Q: The target is ribonuclease VapC, with this sequence: MTAEHDGILDTSVVIALEHQDPSTLPLFPAITAVTLAELSAGPLAATDETTRANRQVRLQAVEASFDPIPLDADAARAFGRVAASLRATGRKRSARAYDALIAATAISRGLPVYTLNPDDFAGIDGLDVRTPRRPRREPED

The starting minibinder is: MKRLRMKDARREEEDDDDDESDDERELKRRLFVLLAFYDFVVTLMKAAKKTGDEEQVSSFKSFKERILEEIERLAERLER

Predicted structure:
């Protein structure tokens, strides 16, 4: 039985992880193979050396820290239902294949998706979508 | 140095740790995940320091300190 505090971080959360309040992240975070694929493309797409170096370090840290959930047959079957949900909303262009694959993985495992862009997951039946929050700075007196 | 991994906090077959309560085992798993987050952030912060990105360093430092607060809270629960 999966703990209620498990959750999948989508790519947006992983690339901005340090800007979030860690108490609003899942206690047992996971990523999908799709997120690893998106991160792996990041250094190669960089147009300057500082951006490339930063993306490479994050990719290396992610690969060392996570064992991504694979896109297995259960996720592939869930993808059909996700795609149907997105077509029913009438906006096929708004549903990126990567977001749909992350959602399918989450649905197949019964896990919520944590994202900074919840609108990208809107309309997908059976998906629990959560948004981490930024840390609150202590107010001055 | 060997890095901590999030997957190493996953539940394993429970055939050799029968004396721990499920709550205590869960707290230890949560503590391990927070330590892995700490290690992750320290790695990224060191890289940001080398590039001189002070805004990024500040963000990593803030995140690290909040992780330390959660680690301390959980460690106190495990003591009692």
């Amino acid at each position: 039985m999966t703990a209620e505090h498990d959750g999948i971080l989508d790519t947006s959360v992983v690339i901005a992880l340090e800007h979030q309040d860690p108490s609003t992240l899942p206690l047992f975070p996971a990523i999908t193979a799709v997120t690893l694929a998106e991160l792996s493309a990041g250094p190669l797409a960089a147009t300057d050396e500082t951006t490339r170096a930063n993306r490479q370090v994050r990719l290396q840290a992610v690969e060392a820290s996570f064992d991504p959930i694979p896109l297995d047959a259960d996720a592939a079957r869930a993808f059909g239902r996700v795609a149907a949900s997105l077509r029913a909303t009438g906006r096929k262009r708004s549903a990126r294949a990567y977001d749909a694959l992350i959602a399918a993985t989450a649905i197949s495992r019964g896990l919520p998706v944590y994202t900074l862009n919840p609108d990208d997951f809107a309309g997908i039946d059976g998906l629990d979508v959560r948004t981490p929050r930024r840390p609150r700075r202590e107010p001055e007196d | 140095m060997k890095r901590l991994r999030m997957k190493d906090a996953r539940r394993e077959e429970e055939d050799d740790d029968d004396d721990e309560s499920d709550d205590e085992r869960e707290l230890k798993r949560r503590l391990f995940v927070l330590l892995a987050f700490y290690d992750f952030v320290v790695t990224l912060m060191k890289a940001a320091k080398k590039t001189g990105d002070e805004e990024q360093v500040s963000s990593f430092k803030s995140f690290k300190e909040r992780i330390l607060e959660e680690i301390e809270r959980l460690a106190e629960r495990l003591e009692r």

A: All structures and binding outcomes here are computed predictions, and none is measured in an experiment.

Q: Is a candidate with Phe60His and Ile67Met predicted to bind more tightly than the starting binder?

A: No, far less tightly. Originally, binder Phe60 rests against target Glu18 and binder Ile67 against target Pro22. With both replaced, no reliable complex emerges. Losing the hydrophobic phenyl ring may matter, but the effects cannot be separated. The starting design remains the incumbent, the best so far.

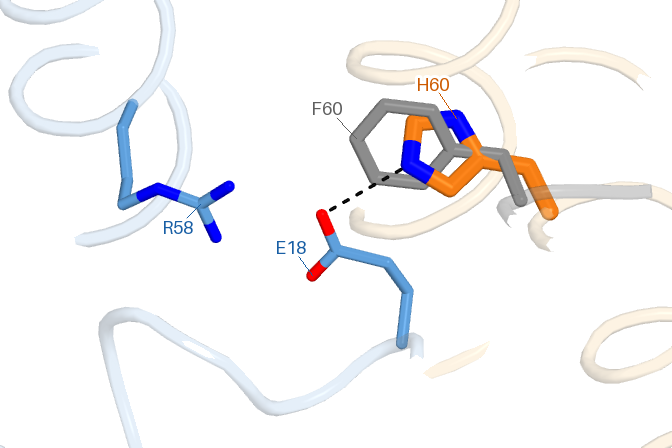
Phe60His near target Glu18 and Arg58, with the old side chain gray, the new one orange and target residues blue. Here and below, any dashes link polar atoms that lie close in one sampled model; the description keeps to bonds found in a majority of the models.

Q: Would Glu26Ile be expected to raise or lower binding?

A: Raise it, most likely, and this candidate becomes the incumbent. Position 26, in the binder's first helix, touches target Phe28 before and after. A branched hydrocarbon plausibly suits that aromatic ring better than a charged carboxylate. Elsewhere, binder Phe37 gains contact with target Leu25, while binder Arg66 loses a hydrogen bond to the target backbone.

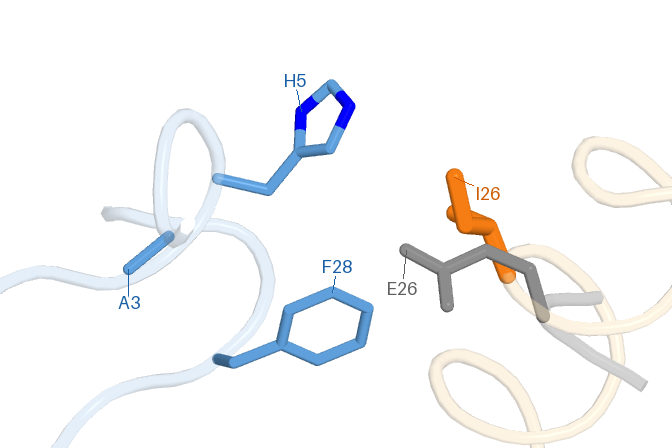
Glu26Ile with target Ala3, His5 and Phe28.

Q: Say Arg29Val and Ser59Gln go in. Is the prediction gain, loss or no real change?

A: Loss, so neither is kept. In the first helix, valine still touches target Phe28 and adds Leu27, but cannot make arginine's salt bridge to target Asp6. In the second, glutamine hydrogen-bonds to target His19, which serine only grazes. The lost charge pair may outweigh that addition.

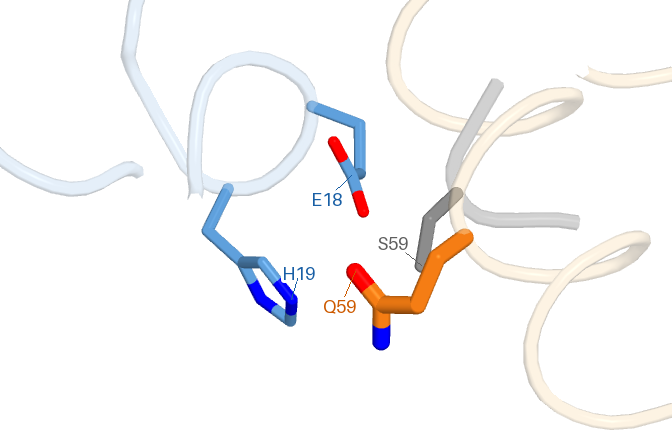
Ser59Gln beside target Glu18 and His19.

Q: Does Ala36Thr make this a weaker binder in the predictions?

A: No, a stronger one, and it joins Glu26Ile in the incumbent. Alanine at this first-helix position has no consistent partner, whereas threonine reaches target Ser65. The slightly larger side chain probably fills a small gap.

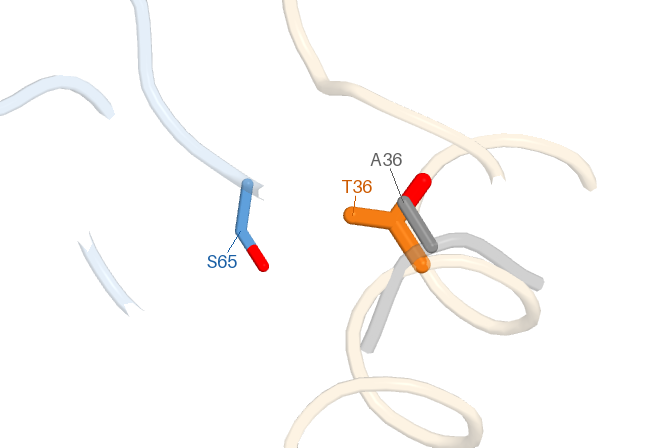
Ala36Thr next to target Ser65.

Q: Is the Arg5Tyr candidate modelled as binding more tightly than the incumbent?

A: No, about as tightly, and it is set aside. In the binder's opening loop, arginine hydrogen-bonds to the backbone of target Glu63 and Ala64. Tyrosine settles elsewhere, against target Phe28, Pro29, Ala30 and Ile69, with hydrogen bonds to Asp6 and the Asp67 backbone. The loop seems to exchange one workable arrangement for another.

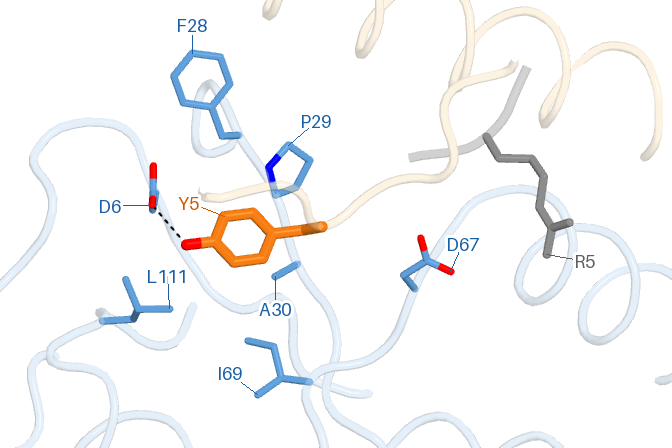
Arg5Tyr near target Asp6, Phe28, Asp67 and Ile69, with the old binder overlaid on the new pose.

Q: Would Asp39Lys with Phe40Tyr be expected to raise or lower binding?

A: Raise it, most likely, so both first-helix substitutions enter the incumbent. Tyrosine keeps phenylalanine's packing against target Leu17, Ala61 and Val62 and adds a hydrogen bond to target Arg58. Binder position 39 has no stable target contact either way, though reversing its charge could affect the helix or longer-range attraction. Neither substitution can take the credit alone.

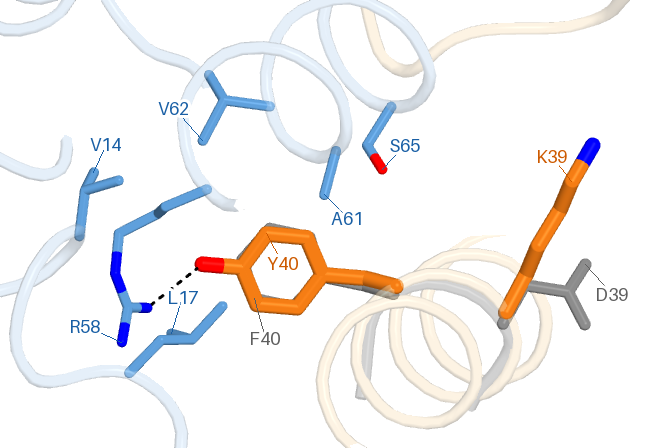
Phe40Tyr and Asp39Lys with target Leu17, Arg58, Ala61 and Val62.

Q: Suppose Arg29Val is paired with Phe60Lys. Predicted gain, loss or no real change?

A: A large loss, and the incumbent stands. Valine again forfeits the salt bridge to target Asp6. In the second helix, lysine keeps phenylalanine's contact with target Glu18 and forms a salt bridge there, but also lies near the positive target Arg58. Repulsion and the missing aromatic ring may both contribute.

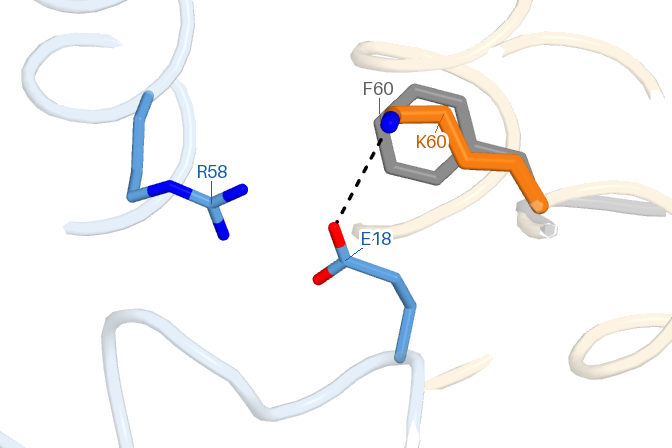
Phe60Lys near target Glu18 and Arg58.

Q: Does Thr51Gln weaken predicted binding?

A: No, it is essentially unchanged, and threonine stays. This first-helix position has no regular partner, and the longer glutamine merely brushes target Thr50, Ala53 and Asn54. It appears to lie at the fringe of the interface.

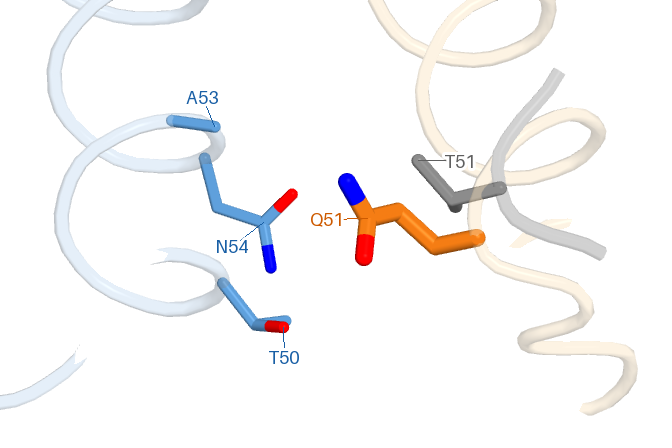
Thr51Gln with target Thr50, Ala53 and Asn54.

Q: With Phe37Leu and Tyr40Met, is the candidate expected to bind more tightly?

A: No, about as tightly, so neither is adopted. Leucine gives up the packing of binder Phe37 against target Leu17, Leu25 and Pro29. Methionine still touches target Leu17 and Val62 but loses Ala61 and the Arg58 hydrogen bond. New contacts from the binder's second helix, including Ser59 bonding to target His19, might compensate.

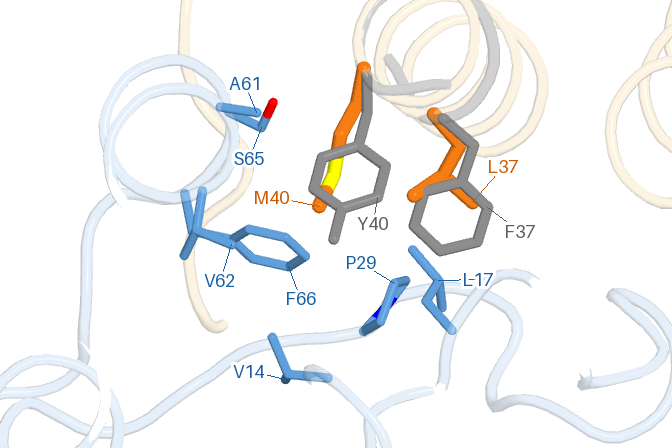
Tyr40Met and Phe37Leu among target Leu17, Pro29, Ala61 and Val62.

Q: Would Arg30His with Thr51Gln be expected to raise or lower binding?

A: Neither; binding would likely stay level, and the incumbent holds. Arg30, in the binder's first helix, hydrogen-bonds to the backbone of target Pro22, Pro26 and Leu27. The shorter histidine retains the bond and packing at Leu27, while glutamine bonds to target Asn54. A partial hold on that backbone may suffice in this combination.

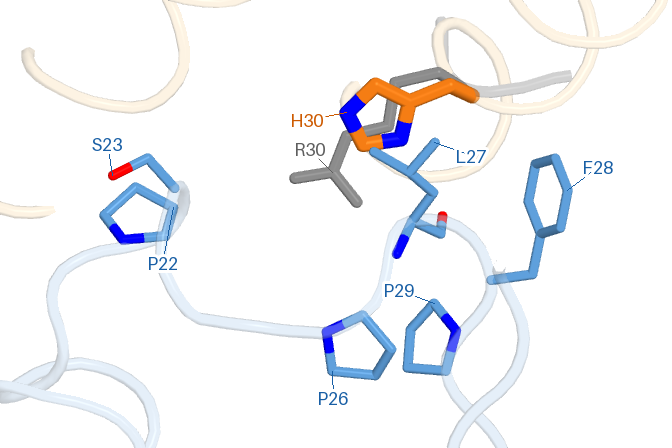
Arg30His beside target Pro22, Pro26 and Leu27.

Q: Say the binder takes Arg29Gln and Val33Leu. Gain, loss or no real change in modelled binding?

A: A large loss, so both first-helix substitutions are dropped. Neutral glutamine stays against target Phe28 but lacks the salt bridge to Asp6. Valine touches target Phe28 and Pro29, whereas leucine touches only Phe28. The binder also shifts, losing contacts with target Leu25 and Ala61, perhaps because leucine is too bulky here.

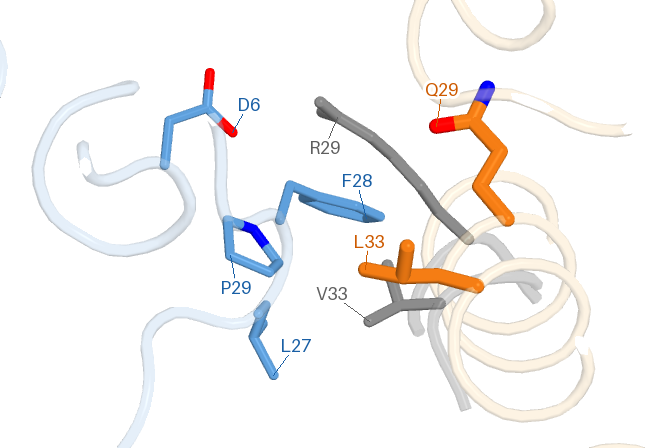
Val33Leu and Arg29Gln with target Asp6, Phe28 and Pro29.

Q: Is Val33Asn alone predicted to make a weaker binder?

A: Yes, much weaker, so valine remains. Asparagine preserves the contacts with target Phe28 and Pro29 and even hydrogen-bonds to the Leu27 backbone. Burying a polar amide against that hydrophobic patch probably costs more than the bond returns. Nearby, binder Ile26 loses target Phe28, and binder Arg30 loses its bond to target Pro26.

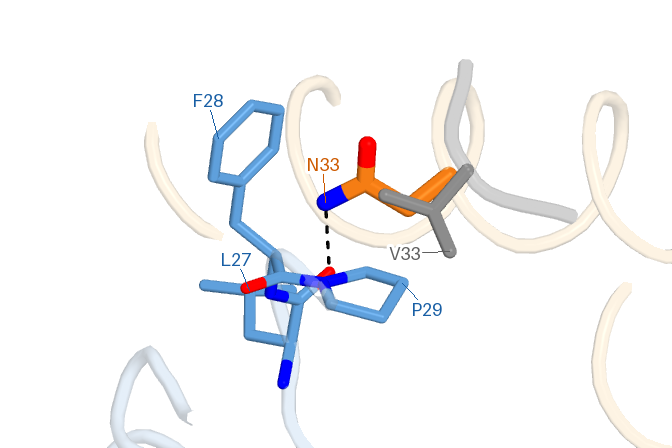
Val33Asn against target Leu27, Phe28 and Pro29.

Q: Do Arg30Pro and Phe63Glu give tighter predicted binding than the incumbent?

A: No, far looser, and the candidate is discarded. It has no dependable placement on the target. Proline cannot supply arginine's hydrogen bonds to the target backbone and tends to disrupt helices. Glutamate puts a charge where Phe63, in the binder's second helix, lies against target Leu17, Glu18, Gln20 and Pro22. Either could be responsible.

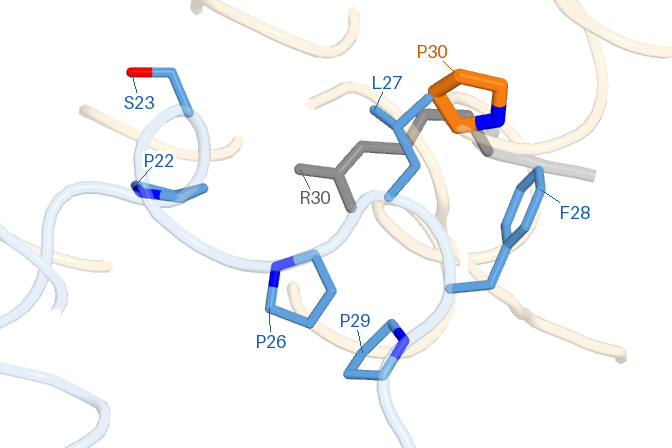
Arg30Pro near target Pro22, Pro26 and Leu27, with the variant overlaid on the earlier design's pose.

Q: Would Ala47Asn be expected to raise or lower binding?

A: Most likely neither, so alanine is retained. Both side chains reach target Val57 from the first helix, and asparagine adds a hydrogen bond to target Asn54, while binder Ile26 slips off target Phe28. An exposed hydrogen bond may bring little because water competes for it.

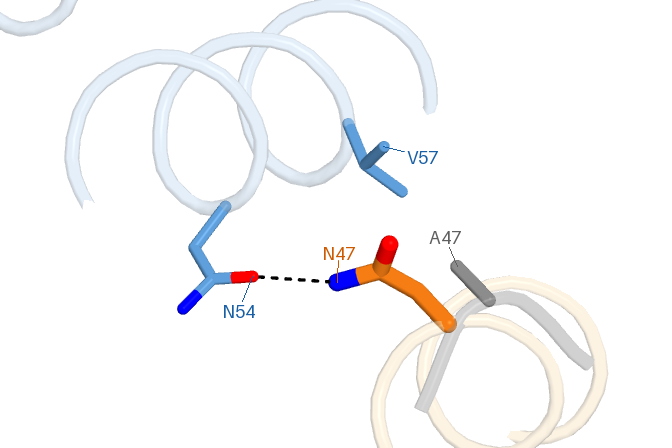
Ala47Asn beside target Asn54 and Val57.

Q: Take Thr36Tyr. Does the prediction show gain, loss or no real change?

A: Loss, and the incumbent keeps threonine. Both residues touch target Ser65, so the contacts alone do not explain it. Since threonine also outperforms alanine, an intermediate size may fit best.

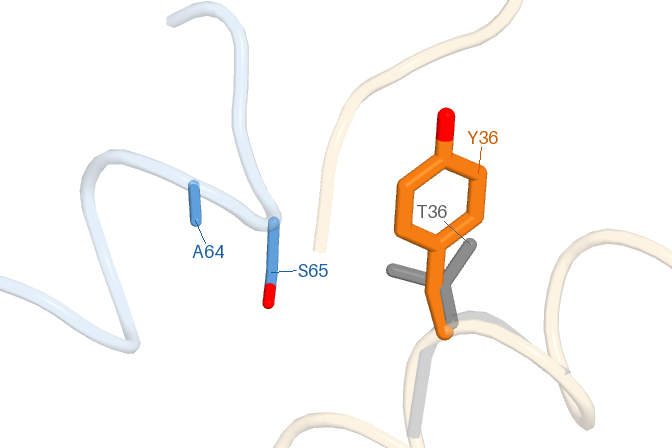
Thr36Tyr with target Ala64 and Ser65.

Q: Do Arg3Trp and Glu70Val weaken modelled binding?

A: Yes, greatly, and neither carries forward. Arg3, in the binder's loop, lies along target Ala64 through Asp67 and forms a salt bridge with Asp67; tryptophan merely touches that aspartate. Glu70, in the binder's second helix, skims target Pro22 and Ser23, while valine has no lasting contact. Binder Arg30 also loses its bonds to the target backbone, so the damage may be partly indirect.

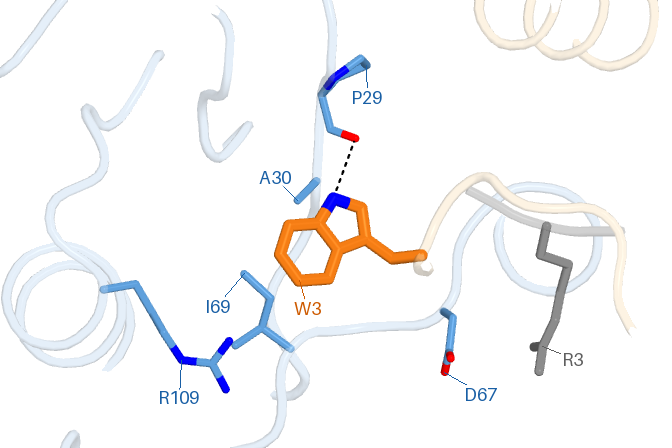
Arg3Trp near target Asp67, Ile69 and Arg109, with the old binder overlaid on the new pose.

Q: Is the candidate with only Tyr40Met predicted to bind more tightly?

A: No, about as tightly, so tyrosine stays. Methionine loses target Ala61 and the hydrogen bond to Arg58, but keeps Leu17 and Val62 and adds Ser65 and Phe66. This suggests that the hydrogen bond is dispensable when a flexible hydrophobic side chain covers the patch.

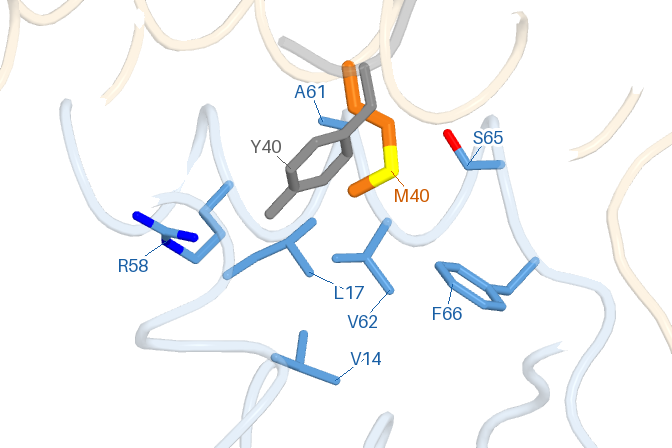
Tyr40Met among target Leu17, Arg58, Val62, Ser65 and Phe66.

Q: Would Arg30Leu be expected to raise or lower binding?

A: Lower it sharply, most likely, leaving the incumbent in place. No trustworthy bound arrangement is found. Leucine suits helices, but its side chain cannot replace arginine's hydrogen bonds to target Pro22, Pro26 and Leu27. Together with the histidine result, this points to a need for a hydrogen-bond donor.

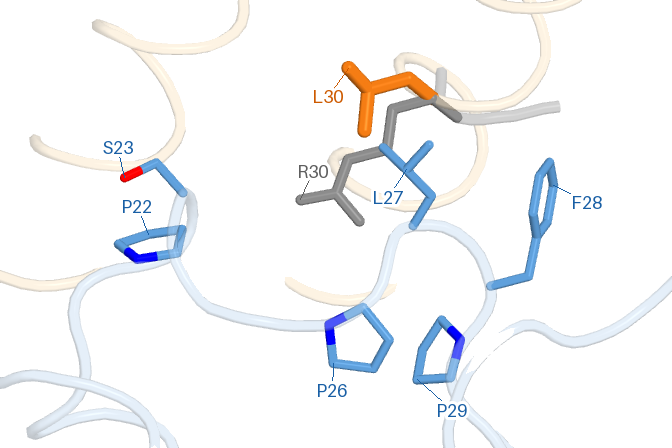
Arg30Leu with target Pro22, Pro26 and Leu27.

Q: Which design comes out best overall?

A: The one carrying Glu26Ile, Ala36Thr, Asp39Lys and Phe40Tyr. It is predicted to bind far better than the start, with a confidently modelled interface. Its sequence is: MKRLRMKDARREEEDDDDDESDDERILKRRLFVLLTFYKYVVTLMKAAKKTGDEEQVSSFKSFKERILEEIERLAERLER

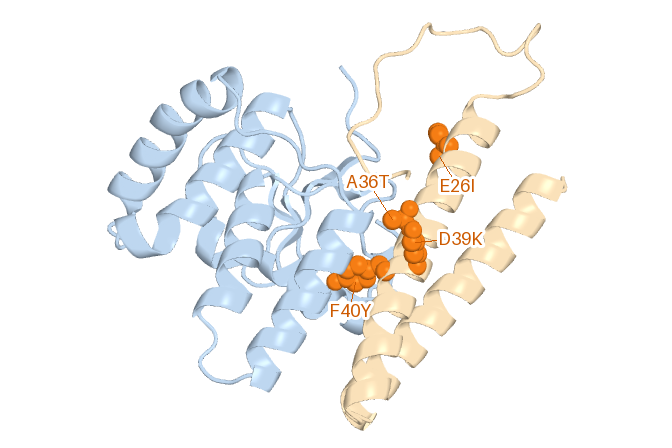
The whole final complex, with the target pale blue, the binder pale orange and side chains that differ from the start as orange spheres.

Q: What does this target want from a binder?

A: The predictions favor a first helix that combines hydrophobic packing with specific polar anchors. Against target Phe28 and Pro29, they prefer binder Ile26 and the compact, nonpolar Val33. Alongside, they favor binder Arg29 paired with target Asp6, though it is never replaced alone, and a donor at binder position 30 for the backbone around target Leu27.

Further along, they favor the modestly sized binder Thr36 against target Ser65, and tyrosine or methionine at binder position 40 over target Leu17 and Val62. Binder Phe60 and Phe63 near target Glu18, and binder Arg3 at target Asp67, also look worth preserving, although that evidence comes from paired substitutions.

The predictions argue against a polar or possibly a larger residue at binder position 33, a large ring at 36, and leucine or proline at 30. Extra hydrogen bonds from binder positions 47 and 51, at the edge of the interface, bring no clear predicted benefit.